How can a binder grip a surface crowded with charges? This site on the FAS1 domain of Debaryomyces hansenii protein DEHA2G15708g mixes acidic and basic side chains, which are costly to pull away from water, with a few nonpolar ones.

Target sequence: QNLLQSILPQLQSITIFTGYIRDDPELAMKTADSKQSMIIIAPSDDSISSKLNNLKPWEFPNELTGNSDDDRIVSENLKNFLNGHVIVDFKDKFVTSNDEIIANLVNGKQVKIKQEGSDKFKISTGDKWIKVETVKQVDNGYIFVINDVL

Starting 94-residue minibinder: QIILDGEAKYFALSSDGKYALFIYMDDDFVDILVLDRSSKDVKYYRLSYDDYVEKLMELTKEYGFEFVEWDKVGDLLYEGKYLLRRYVKKAENQ

All structures here are computed, so every effect on binding is a prediction rather than a measurement. Each mutant is built on the baseline, the best design so far, and compared with it.

## Lys9Tyr

Lys9, on the binder's first strand, only grazes target Ser75. The predicted verdict on Lys9Tyr is neutral, and the baseline stays. The tyrosine finds no steady partner, while binder Gln1 picks up hydrogen bonding to Ser75. The lysine probably contributes little.

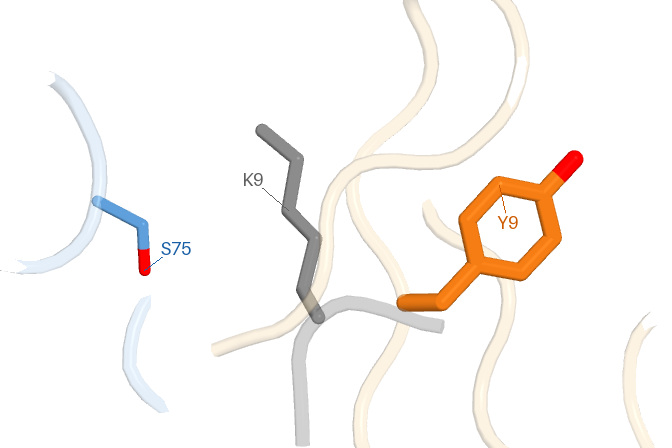
Lys9Tyr near target Ser75, with the old side chain gray, the new one orange and the target blue. The close-ups each come from a single predicted structure, whose polar contacts are dashed; some don't hold up in repeat predictions, and the text doesn't count them.

## Tyr10His and Phe67Ile

Binder Tyr10 hydrogen-bonds to the backbone of target Asp23 and rests on Pro25, while Phe67, in a binder loop, covers target Pro25, Glu26 and Met29. This mutant is expected to bind less well. His10 keeps only the packing, and Ile67 just brushes Glu26 and Met29. Either loss could be responsible.

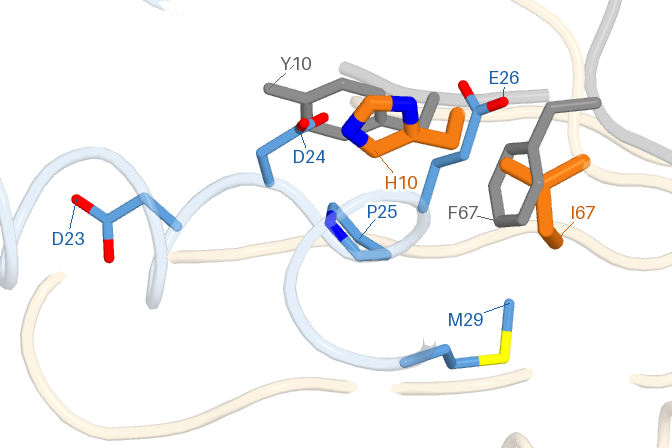
Tyr10His and Phe67Ile with target Asp23, Pro25, Glu26 and Met29.

## Ile23Met and Met25Ile

On the binder's second strand, Ile23 touches target Pro25, and Met25 touches target Asp23 and Pro25. With both swaps in place, the modelled binder underperforms the baseline. Both positions keep their partners, so their contacts alone do not explain the decline.

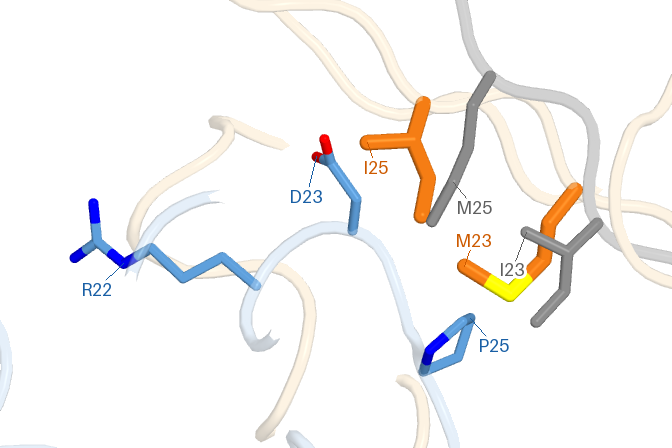
Ile23Met and Met25Ile beside target Arg22, Asp23 and Pro25.

## Tyr10Arg and Leu56Val

Binder Tyr10 engages target Asp23 and Pro25, and Leu56, on the binder's first helix, spans target Pro25 and Met29. The computed verdict is unfavorable. Arg10 trades the backbone hydrogen bond for a salt bridge to target Glu26, but approaches the target's positive Lys79. The shorter Val56 loses Pro25. These costs may outweigh the new charge pair.

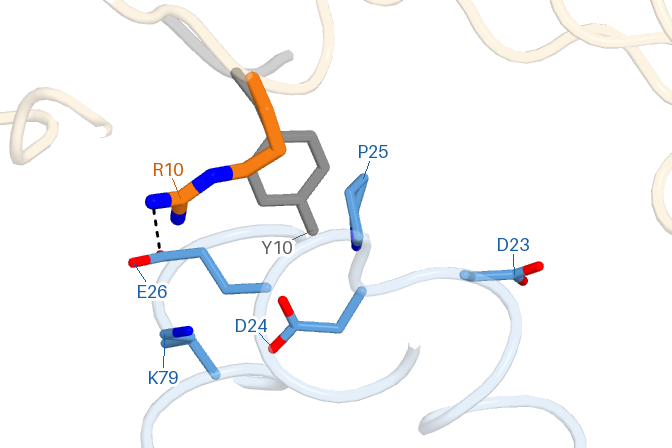
Tyr10Arg among target Asp23, Pro25, Glu26 and Lys79.

## Tyr49Gln

Tyr49, in a binder loop, lies against target Arg22. The Tyr49Gln mutant is predicted to be less able to bind. Glutamine only skims target Arg22 and Asp23, suggesting that a flat ring offers arginine a better packing surface.

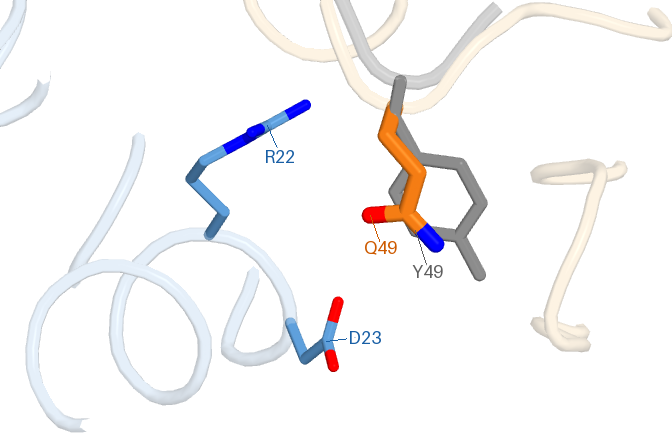
Tyr49Gln beside target Arg22 and Asp23.

## Tyr52Phe and Val53Tyr

On the binder's helix, Tyr52 hydrogen-bonds to the backbone of target Arg22 and touches Pro25, while Val53 meets target Ala28 and Met29. With these swaps, predicted binding falls far below the baseline. No reliable pose emerges, so the lost hydroxyl and the added bulk both remain suspects.

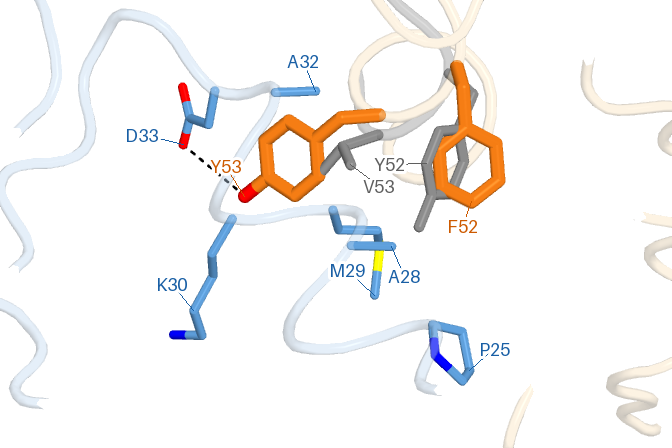
Tyr52Phe and Val53Tyr near target Pro25, Ala28 and Met29, with the old binder overlaid on the new pose.

## Tyr10His and Ser15Lys

Binder Tyr10 holds the target's Asp23 backbone and Pro25, whereas Ser15, in a binder loop, has no steady contact. The predicted verdict is favorable, and both swaps enter the baseline. His10 keeps the packing and, this time, the hydrogen bond, while Lys15 finds no partner. The contacts do not explain the gain, and neither swap can be credited alone.

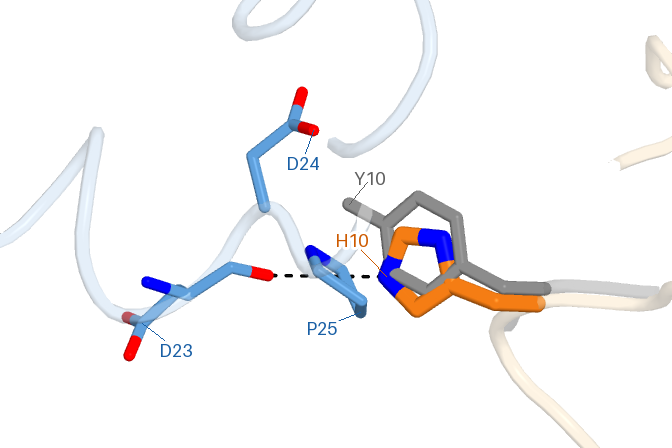
Tyr10His with target Asp23, Asp24 and Pro25.

## Ser39Thr and Tyr49Trp

In the binder's loops, Ser39 has no lasting target contact and Tyr49 leans on target Arg22. This mutant is expected to bind slightly better, and both swaps carry forward. Thr39 remains unengaged, but Trp49 covers target Asp23 as well as Arg22. The broader ring is a plausible cause, though it is not tested alone.

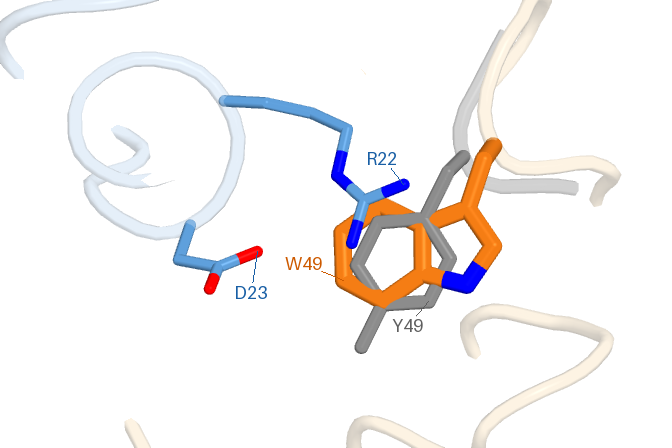
Tyr49Trp beside target Arg22 and Asp23.

## Trp70Phe

Trp70, in a binder loop, now rests on target Arg72 and Ser75. With Trp70Phe in place, the modelled binder roughly matches the baseline, which keeps tryptophan. Phenylalanine reaches the same residues plus target Glu76, so a smaller aromatic ring seems sufficient.

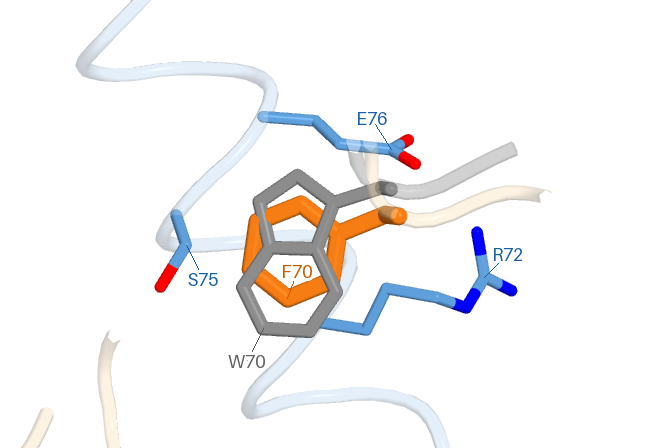
Trp70Phe with target Arg72, Ser75 and Glu76.

## Asp5Lys

Asp5 sits in a binder loop without a steady target partner. The computed verdict on Asp5Lys is slightly favorable, and it joins the baseline. Lysine has no steady partner either. Reversing the charge might suit the site's acidic residues at a distance, but no contact shows this.

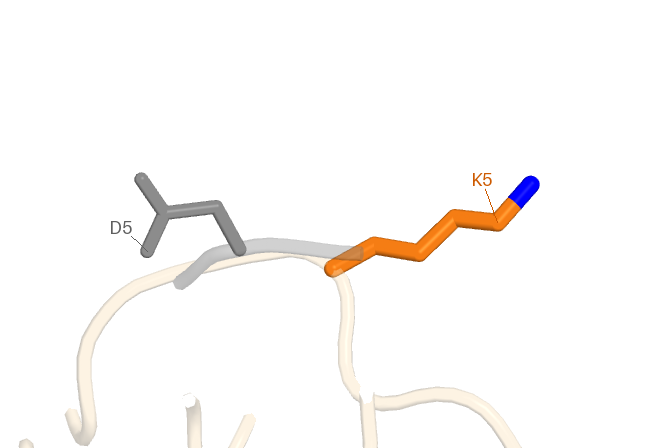
Asp5Lys, with the old binder overlaid on the new pose and no target residue close enough to draw.

## Tyr52Phe

Binder Tyr52 hydrogen-bonds to the backbone of target Arg22. The Tyr52Phe mutant is predicted to be far less able to bind. Phenylalanine cannot make that bond and scarcely reaches Arg22. Because only a hydroxyl is removed, the bond looks important, and its loss may also explain the earlier result alongside Val53Tyr.

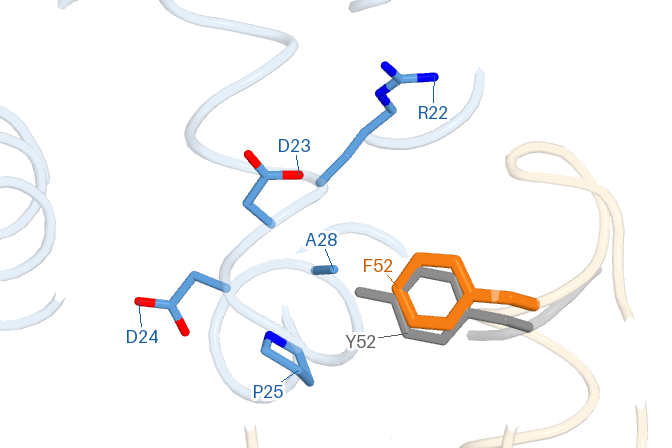
Tyr52Phe near target Arg22, Asp23 and Pro25.

## Trp49Gln

Binder Trp49 lies across target Arg22 and Asp23. With Trp49Gln in place, the modelled binder badly underperforms the baseline. Glutamine again makes only glancing contact. It now trails both tyrosine and tryptophan, strengthening the case for an aromatic face here.

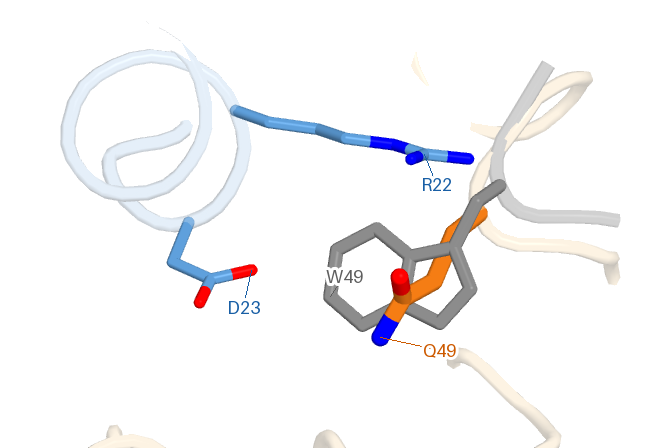
Trp49Gln beside target Arg22 and Asp23.

## Trp70Pro

Binder Trp70 covers target Arg72 and Ser75. For Trp70Pro, the predicted verdict is unfavorable. Proline holds neither residue, and binder Trp49 slips off target Asp23. Unlike phenylalanine, proline offers little reach, and its rigid backbone may reshape the loop.

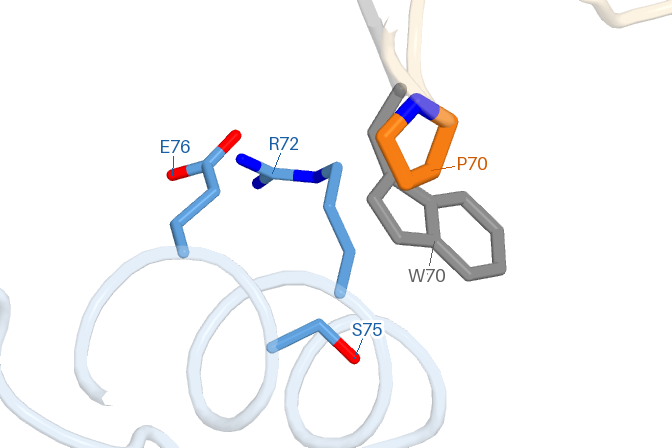
Trp70Pro with target Arg72, Ser75 and Glu76.

## Gly64Asn

Gly64, in a binder loop, makes no stable target contact. The Gly64Asn mutant is expected to bind about as well as the baseline and is not kept. Asparagine is equally unengaged. Binder Trp49 loses target Asp23 here too, hinting that this particular contact matters little.

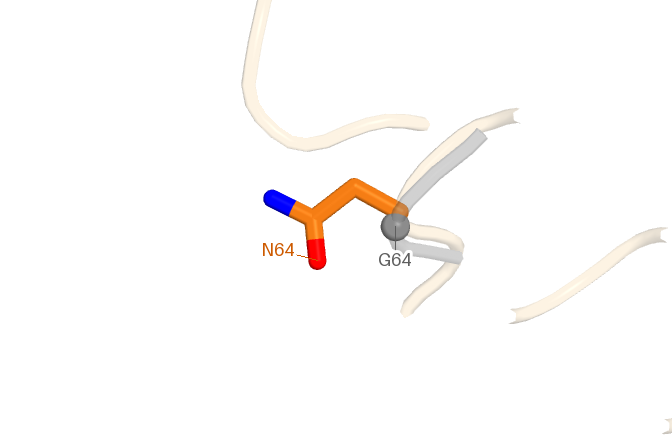
Gly64Asn, with no target residue close enough to draw.

## Met57Trp

Met57, on the binder's helix, lies along target Met29, Ala32 and Asp33. With Met57Trp in place, predicted binding falls short of the baseline. Tryptophan gains a hydrogen bond to the Met29 backbone but loses Ala32, and binder Phe67 loses Met29. The rigid ring probably disturbs packing that flexible methionine allows.

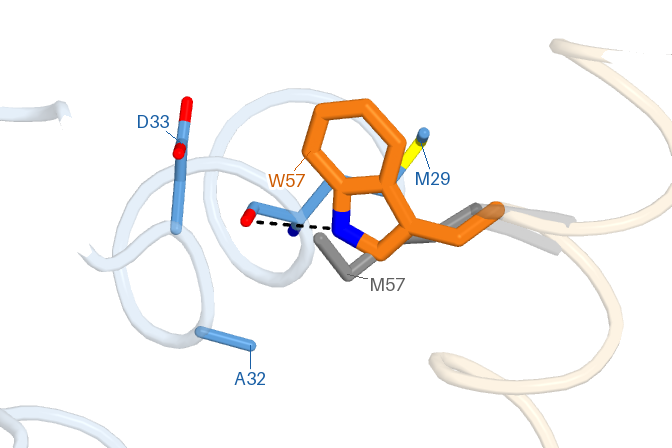
Met57Trp against target Met29, Ala32 and Asp33.

## Met57Leu and Trp70Glu

Binder Met57 touches target Met29, Ala32 and Asp33, and binder Trp70 touches target Arg72 and Ser75. The computed verdict is unfavorable. Leu57 misses Ala32, Glu70 gives up the packing and sits near the target's like-charged Glu76, and binder His10 loses its hydrogen bond. Poorer packing and repulsion may both contribute.

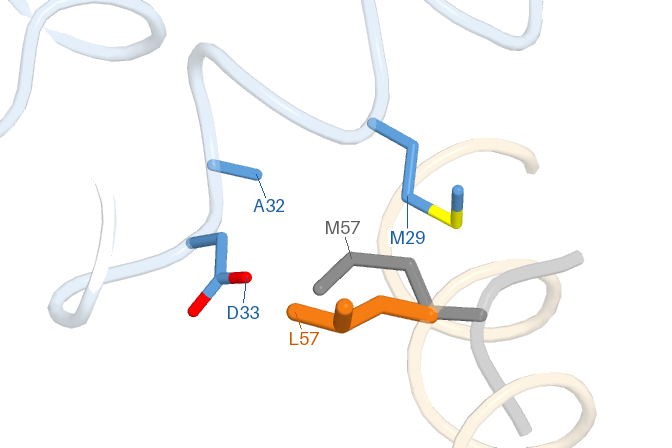
Met57Leu against target Met29, Ala32 and Asp33.

## Val53Asn and Met57Trp

Binder Val53 meets target Ala28 and Met29, while Met57, a helical turn away, covers target Met29, Ala32 and Asp33. This mutant is predicted to bind far less well. There is no trustworthy pose to inspect. The drop exceeds that of Met57Trp alone, suggesting that polar asparagine adds a penalty on this nonpolar patch.

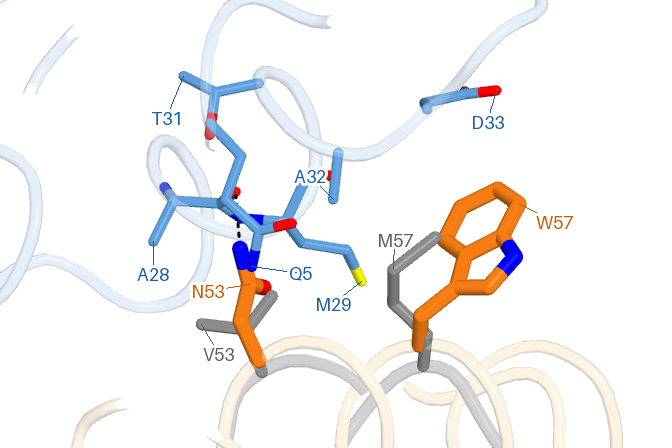
Val53Asn and Met57Trp near target Ala28, Met29, Ala32 and Asp33.

## His10Tyr and Met25Leu

Binder His10 hydrogen-bonds to the target's Asp23 backbone and touches Pro25, and binder Met25 rests on both. With these swaps, the modelled binder falls far behind the baseline. Tyr10 preserves the histidine's contacts, but binder Leu25 loses target Pro25. That gap may matter, though its effect cannot be separated from the return to tyrosine.

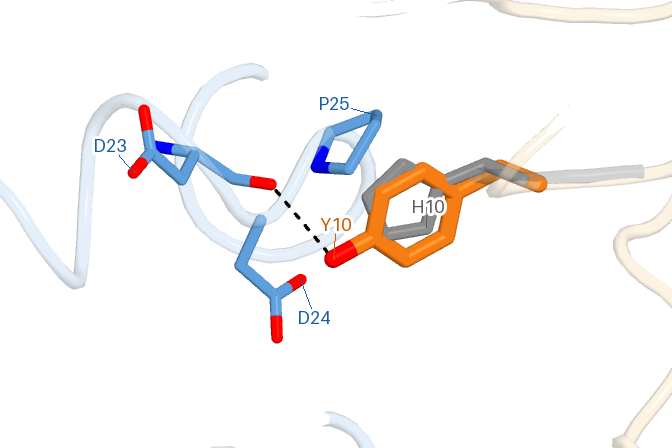
His10Tyr with target Asp23, Asp24 and Pro25.

## What this target wants

The best design carries Asp5Lys, Tyr10His, Ser15Lys, Ser39Thr and Tyr49Trp. It is predicted to bind far better than the start, with a confidently modelled interface.

Final sequence: QIILKGEAKHFALSKDGKYALFIYMDDDFVDILVLDRSTKDVKYYRLSWDDYVEKLMELTKEYGFEFVEWDKVGDLLYEGKYLLRRYVKKAENQ

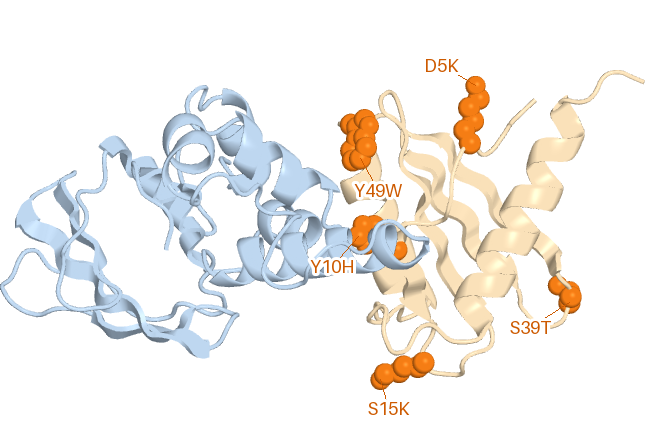
The final complex, with the target pale blue, the binder pale orange and the changed side chains as orange spheres.

The predictions favor hydrogen bonds to the target's backbone: from binder Tyr52 to Arg22, and from binder position 10, histidine in the best design, to Asp23. They also favor aromatic rings against the target's arginines, with tryptophan or tyrosine at binder position 49 for Arg22, and tryptophan or phenylalanine at position 70 for Arg72.

Around target Pro25, Ala28, Met29 and Ala32, the models favor keeping the binder's nonpolar Ile23, Met25, Val53, Leu56, Met57 and Phe67, although most are tested only in paired swaps. Outside the contact surface, lysine is slightly preferred to aspartate at binder position 5.

The predictions argue against removing the binder's Tyr52 hydroxyl, giving up the aromatic rings at 49 or 70, or reshaping its nonpolar cluster. A new salt bridge or hydrogen bond is no assurance of better predicted binding when existing packing is lost along the way.